# Fitting a Minibinder to Archaeal Adenosylmethionine Decarboxylase

The surface this binder covers on archaeal adenosylmethionine decarboxylase is mostly β-sheet, with histidines scattered among hydrophobic side chains and loops along the rim. The binder, a helical protein of 63 residues, meets it with its first two helices and the loop between them. All structures and binding outcomes here come from computation, not measurement.

Target sequence: MKSMRPMSSTSDGKGLIPRGFHVHVDCVGYIPPATDDHSWILELMREAVRNSHAREVHAHVVPFDGSVSPPGFAAVVLIDESHVTAHCYSDRGLLAIDAFTCGKTKPENIIDYLLQSLLAKIPTLQVVNRNHTARFLHDYSIESS

Starting binder sequence: SLEDIADIYRNVARYVPSELQAQNVLSILEDVARQSDAPEEERERVLAAIERMRREVEERFAQ

The predicted pose of the binder on its target:
């Protein structure tokens, strides 16, 4: 009974060769290194983007104080047609990061920069999952959806 | 513009691997929209679009 995807507009003209890549990393053992860890993480994400020579378009972070959501934060850095995110639930020691890029910038360069700095600063942090996925950009633009 | 940024956030929410991460991306956009100096009509359109995007996320993961 399960559908792979809602049917809203899968139409003619299918995607071609994938031109975007996505890296996801899941970590456990996150301990905030400071009270304003969300700001430090956002700045580190911005540094990783600068190091990769990708062009930052926008950056924002929202801390969660635990009143409605568990303590933690969520952060985004947008780059040309791409993104970097970080998601943290600090009372559970969870940190997830991802980067999606197309064009010349490799998402693993952004992720590796982040991990190098995170692992050095947070000695309890452990990577428990890492995935590299090709994505089909043309499926969106051709389907007129 | 704020609407241009919102379109990019919608795409980000489609690419993250979990419902919780997608909803949190939309919460970032909501905070951005509430702090924006964009015209009130544009802010209200984006806030309404976020609510539709949240339902789309829920439906995508309701399997």
């Amino acid at each position: 009974m399960k559908s792979m995807r809602p049917m809203s507009s899968t139409s003619d003209g299918k995607g071609l060769i994938p031109r975007g890549f996505h890296v996801h990393v899941d970590c456990v053992g996150y301990i905030p290194p400071a009270t304003d860890d969300h700001s430090w993480i956002l700045e580190l994400m911005r540094e990783a983007v600068r190091n990769s020579h990708a062009r930052e378009v926008h950056a924002h972070v929202v801390p969660f104080d635990g009143s409605v959501s568990p303590p933690g934060f969520a952060a985004v850095v947008l780059i040309d047609e791409s993104h970097v995110t970080a998601h943290c639930y600090s009372d559970r020691g969870l940190l997830a990061i991802d980067a999606f890029t197309c064009g010349k910038t490799k998402p693993e360069n952004i992720i590796d920069y982040l991990l190098q700095s995170l692992l050095a600063k947070i000695p309890t942090l452990q990577v428990v999952n890492r995935n590299h996925t090709a994505r089909f950009l043309h499926d969106y633009s051709i389907e007129s959806s | 513009s704020l609407e241009d940024i919102a379109d990019i956030y919608r795409n980000v929410a489609r690419y993250v691997p979990s419902e919780l991460q997608a909803q949190n991306v939309l919460s970032i956009l909501e905070d951005v929209a509430r702090q924006s100096d964009a015209p009130e009509e544009e802010r209200e359109r984006v806030l309404a679009a976020i609510e539709r995007m949240r339902r789309e996320v829920e439906e995508r993961f309701a399997q």

Each mutant is built on, and compared with, the incumbent, meaning the best design so far. Edits always refer to binder residues.

## 1. Ile28→Val

Ile28, in helix 2, rests on target His60, Val62, Ala74, Ala75 and Val76. With this edit, predicted binding goes up. Valine keeps all these partners except Ala75, while binder Ile5 gains target Leu78, binder Tyr15 gains target His22, and binder Pro17 leaves target His24. The smaller branched side chain may let the helices settle more comfortably. This mutant becomes the incumbent.

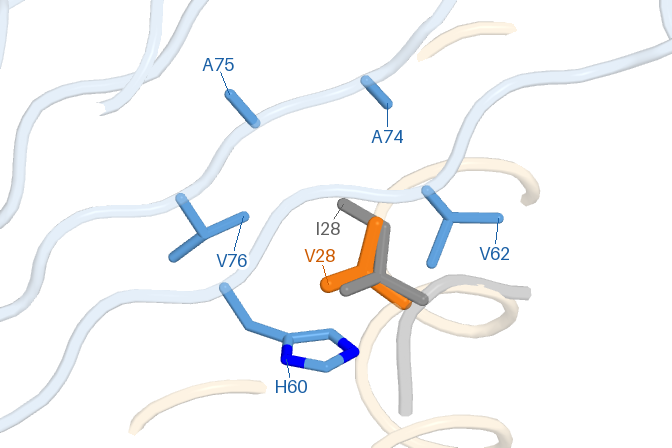
Ile28→Val beside target His60, Val62, Ala74 and Val76, with the old side chain gray, the new one orange and target residues blue. These views use one predicted model apiece and draw its polar contacts as dashes; the text follows the consensus of the predictions, so the two can differ.

## 2. Tyr15→Trp

Tyr15, in helix 1, lies against target His22, His83, Phe100 and Arg135. Once tryptophan is introduced, the binder is predicted to be neither tighter nor weaker. The larger ring exchanges target His22 for Leu137, apparently an even trade. The incumbent stands.

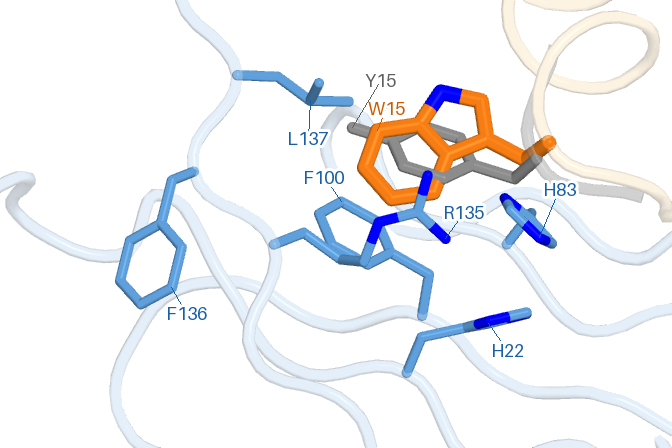
Tyr15→Trp with target His22, His83, Phe100, Arg135 and Leu137.

## 3. Gln35→Arg

Gln35, in helix 2, only grazes target His60. Where this edit is made, computed affinity is preserved. Arginine is just as peripheral, so its charge probably finds little to act on. The edit is not kept.

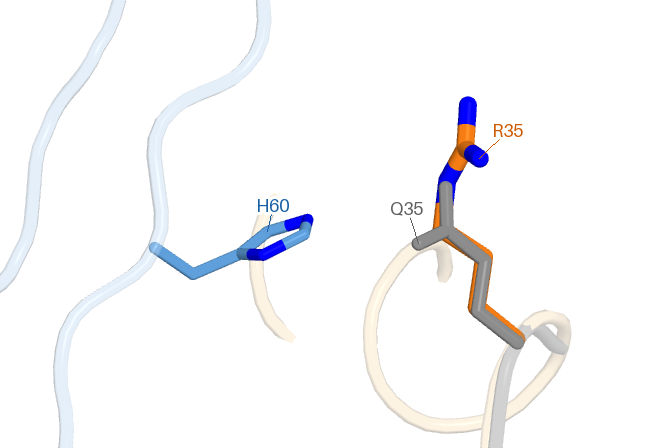
Gln35→Arg near target His60.

## 4. Tyr9→Leu

Tyr9, in helix 1, hydrogen-bonds to target His58 and nestles against that residue, Val76 and Leu78. Given leucine here, the model would expect greatly diminished binding. Leucine retains target Val76 and Leu78 but loses His58 entirely, and among other changes binder Val28 loses target Val76. The site seems to need tyrosine's reach and hydroxyl as well as hydrophobic bulk. Tyr9 stays.

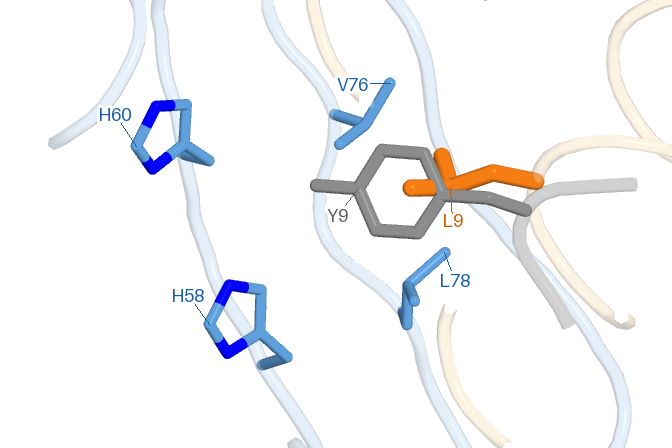
Tyr9→Leu with target His58, His60, Val76 and Leu78.

## 5. Val28→Gly

Val28 covers target His60, Val62, Ala74 and Val76. With glycine in its place, predicted binding goes down sharply. Only faint contact with target His60 and Val62 remains at this position. Whereas trimming isoleucine to valine leaves the patch covered, removing the side chain probably opens a cavity, and glycine may also loosen the helix. Val28 stays.

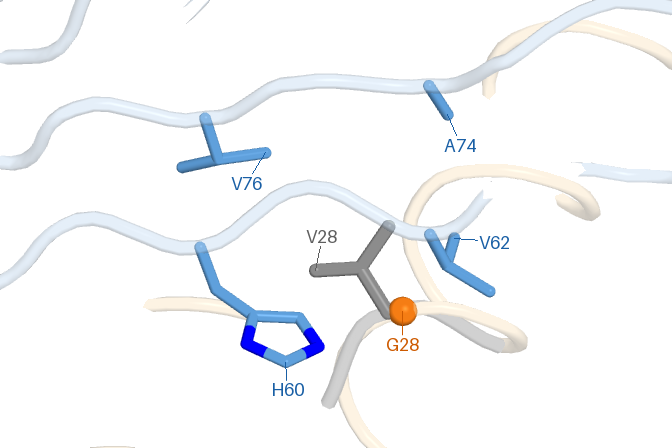
Val28→Gly with target His60, Val62, Ala74 and Val76.

## 6. Arg14→Asp + Tyr15→Asn + Arg55→Glu

In helix 1, Arg14 brushes target His138, and Tyr15 meets target His22, His83, Phe100 and Arg135. Arg55, in helix 3, has no lasting target contact. Once these edits are introduced, modelled binding is about as tight as before. Neither new acid engages the target. Asn15 loses target His83 and Phe100 but keeps His22 and hydrogen-bonds to Arg135, which may offset the missing ring. None of the edits is kept.

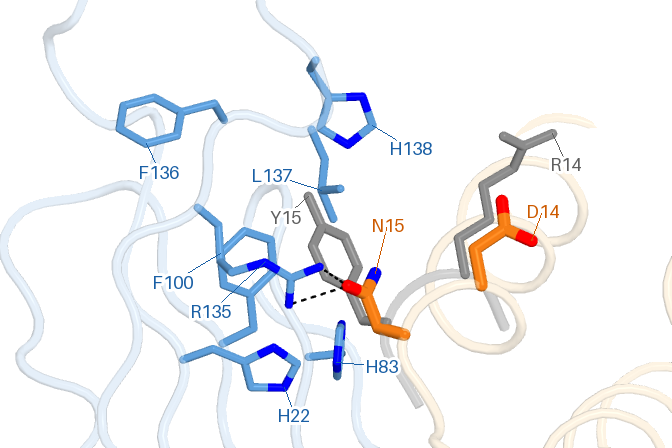
Tyr15→Asn + Arg14→Asp with target His22, His83, Phe100, Arg135 and His138.

## 7. Asn24→Thr

Asn24, in helix 2, leans on target Phe64 and hydrogen-bonds to Ser69 in the same target loop. Where threonine is substituted, predicted affinity falls steeply. Thr24 bonds to target His87 instead, and the whole binder shifts. Binder Tyr15 gains a backbone hydrogen bond with target Arg135 but loses His22 and His83, while binder Ile5 loses target Leu78. Asparagine's amide may hold the binder in register in a way the shorter, branched threonine cannot. Asn24 stays.

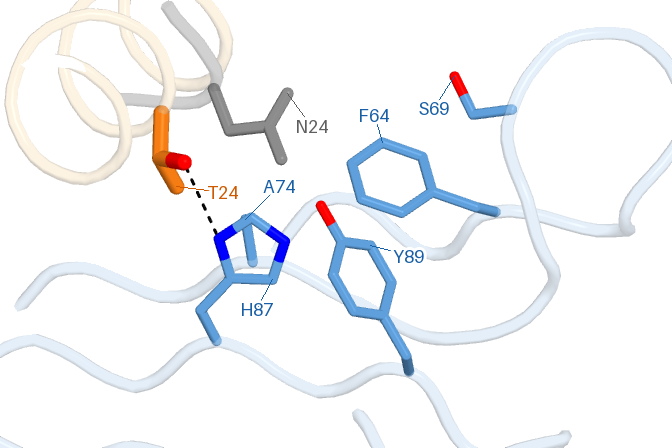
Asn24→Thr with target Phe64, Ser69 and His87.

## 8. Ile8→Arg

Ile8, in helix 1, touches target Leu78. Given arginine here, the model would expect improved binding. Arg8 keeps that contact, adds target Glu81, and hydrogen-bonds to the target backbone at Ile79, Asp80 and Ser82. Its aliphatic stem plausibly stands in for isoleucine while its guanidinium tip reaches exposed carbonyl oxygens. This mutant becomes the incumbent.

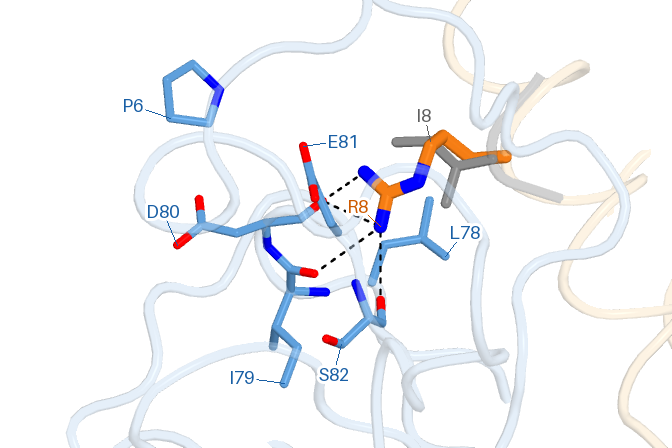
Ile8→Arg with target Leu78, Ile79, Asp80, Glu81 and Ser82.

## 9. Arg8→Trp + Leu20→Phe + Val32→Met

Arg8 engages the target from Leu78 to Ser82. In helix 2, Leu20 touches target Pro70 and Tyr89, and Val32 touches target His58 and His60. With these edits together, predicted binding goes down. Trp8 adds nonpolar contact with target Val57 and Ile79 but makes none of arginine's backbone hydrogen bonds. Phe20 loses target Pro70, Met32 keeps valine's partners, and binder Asn24 loses its bond to target Ser69. The missing hydrogen bonds are a likely cause, though no single edit can be blamed. The incumbent stands.

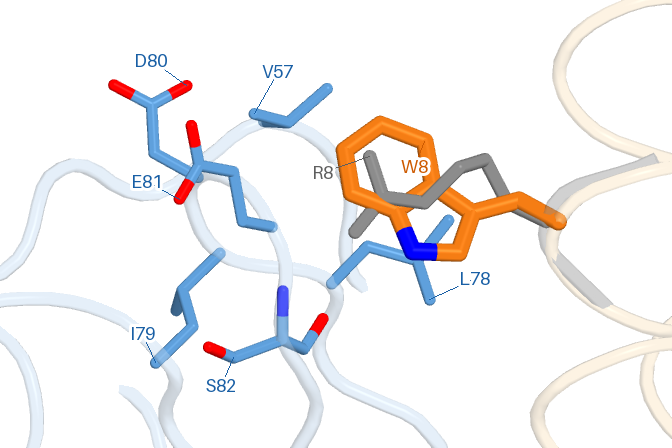
Arg8→Trp with target Val57 and Leu78 through Ser82.

## 10. Asp31→Glu

Asp31, in helix 2, hydrogen-bonds to target His60 and touches Val62. Once glutamate is introduced, the binder is expected to hold neither more nor less tightly. Both interactions survive, suggesting room for the extra methylene. Asp31 stays.

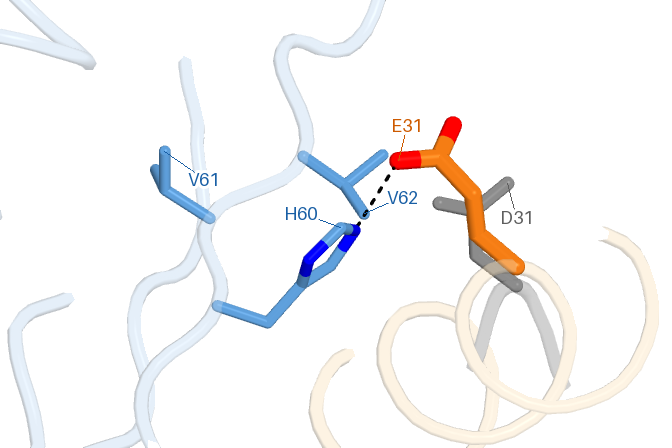
Asp31→Glu with target His60, Val61 and Val62.

## 11. Val25→Ile

Val25, in helix 2, scarcely reaches target His87. Where this edit is made, modelled affinity is preserved. Isoleucine settles against target Thr85 and His87, but binder Pro17 loses target His24, so gain and loss may cancel. The edit is not kept.

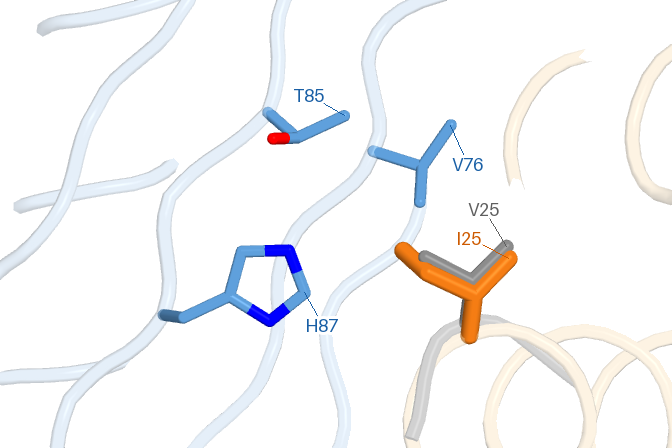
Val25→Ile with target Val76, Thr85 and His87.

## 12. Ile5→Leu + Tyr15→Met + Val16→Gln

In helix 1, Ile5 touches target His58 and Leu78, and Tyr15 touches target His83, Phe100 and Arg135. Val16, in the following loop, only skims target Thr85, His87 and Asp98. Given these edits, the model would expect improved binding.

Gln16 now hydrogen-bonds to target His87 and Asp98, and binder Val25 gains target Val76. Leu5 gives up target Leu78, and Met15 gives up target Arg135. Glutamine's amide, both donor and acceptor, suits this polar patch and is a plausible source of the gain, but no mutant tests it alone. All three edits pass into the new incumbent.

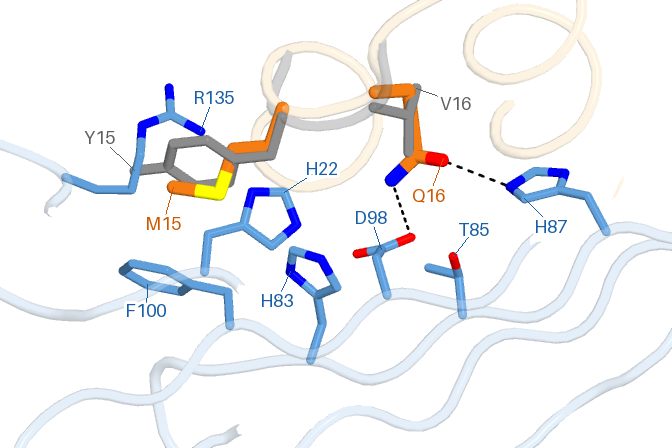
Tyr15→Met + Val16→Gln with target His83, His87, Asp98, Phe100 and Arg135.

## 13. Gln21→Arg + Val25→Ile + Ala49→Arg

In helix 2, Gln21 lies on target His87 and Val25 on target Val76. Ala49, in helix 3, has no consistent target partner. With these edits, predicted binding stays put. Arg21 adds a salt bridge to target Asp26, Ile25 trades target Val76 for Thr85 and His87, and Arg49 remains off the interface. The salt bridge may only repay the cost of stripping water from its charges. The incumbent stands.

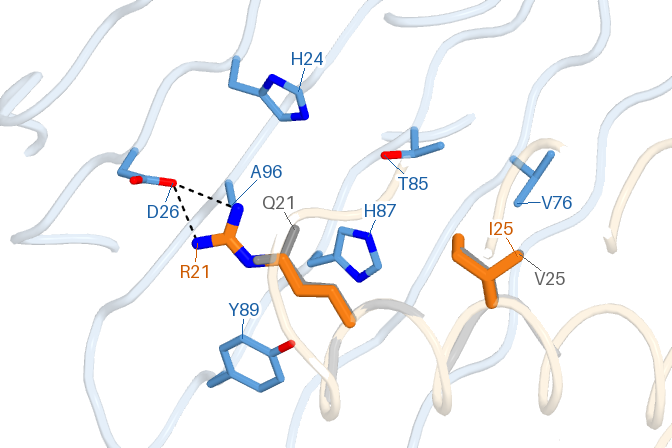
Gln21→Arg + Val25→Ile with target Asp26, Val76, Thr85 and His87.

## 14. Tyr9→Glu

Tyr9 still spans target His58, Val76 and Leu78, with a hydrogen bond to the histidine. Once glutamate is introduced, the design is predicted to become a weaker binder. Glu9 keeps only target Leu78 and puts a charge beside nonpolar surface. Like leucine, it fails to engage target His58, which supports the inference that tyrosine's ring and hydroxyl suit this site. Tyr9 stays.

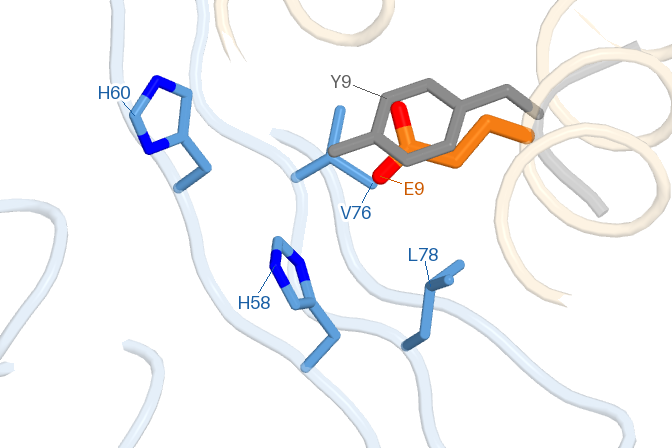
Tyr9→Glu with target His58, His60, Val76 and Leu78.

## 15. Asp31→Ala

Asp31 retains its hydrogen bond to target His60 and its contact with Val62. Where alanine is substituted, computed affinity holds steady. Ala31 loses the bond and hardly reaches either residue. That hydrogen bond evidently contributes little, perhaps because water serves both partners equally well. The edit is not kept.

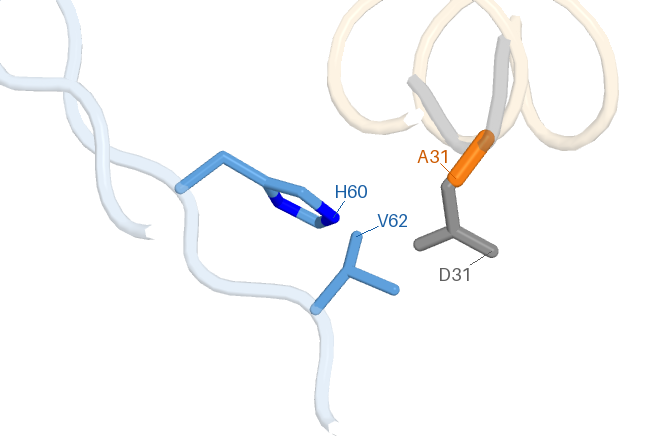
Asp31→Ala with target His60 and Val62.

## 16. Ser27→Phe

Ser27, in helix 2, sits against target Phe64. Given phenylalanine here, the model would expect essentially unaltered binding. The ring keeps that contact and adds target Val68, but this rim may be too exposed to reward extra bulk. The incumbent stands.

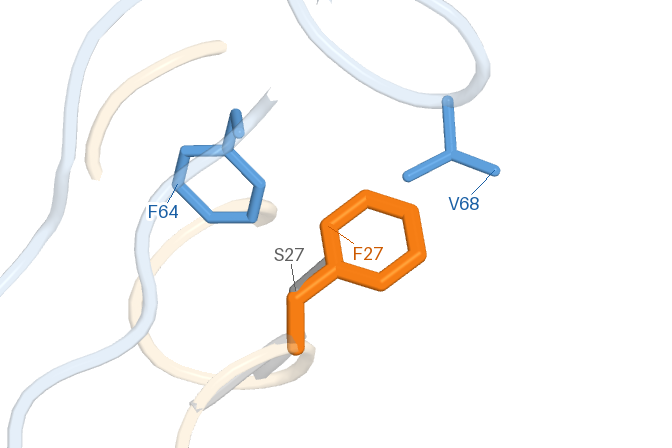
Ser27→Phe with target Phe64 and Val68.

## The final design and what the target wants

The best design overall is mutant 12, carrying Ile5→Leu + Ile8→Arg + Tyr15→Met + Val16→Gln + Ile28→Val. Its predicted binding is far better than that of the start, and its interface is modelled with confidence.

Final binder sequence: SLEDLADRYRNVARMQPSELQAQNVLSVLEDVARQSDAPEEERERVLAAIERMRREVEERFAQ

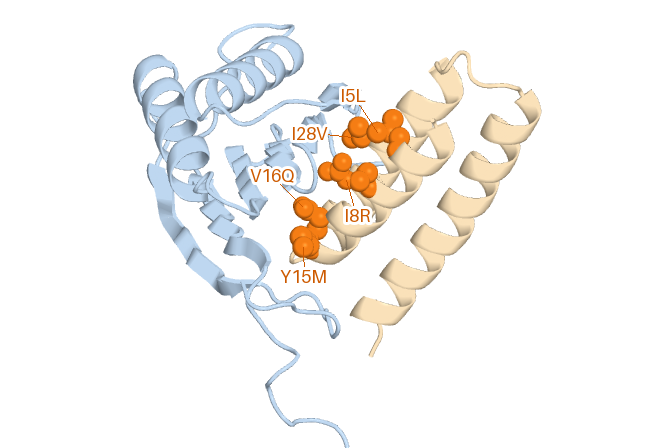
The final complex, with the target pale blue, the binder pale orange and side chains that differ from the start as orange spheres.

The predictions favor an interface carried by binder positions 8, 9, 24 and 28. They prefer arginine at 8 to bond with the target backbone around Asp80, and tyrosine at 9 to engage target His58 while covering Val76 and Leu78. Asparagine at 24 holds the target loop at Phe64 and Ser69, and a compact hydrophobic residue at 28, with valine ahead of isoleucine, covers the sheet. Glutamine at 16, facing target His87 and Asp98, is also favored, at least alongside binder Leu5 and Met15.

Binder positions 15, 25, 27, 31 and 35 tolerate the substitutions tried, and extra contact there need not improve predicted binding. The predictions argue against leucine or glutamate at 9, threonine at 24, glycine at 28, and the combination of tryptophan at 8, phenylalanine at 20 and methionine at 32. Overall, they favor snug hydrophobic cover on the sheet, joined to polar groups long enough to reach their hydrogen-bonding partners.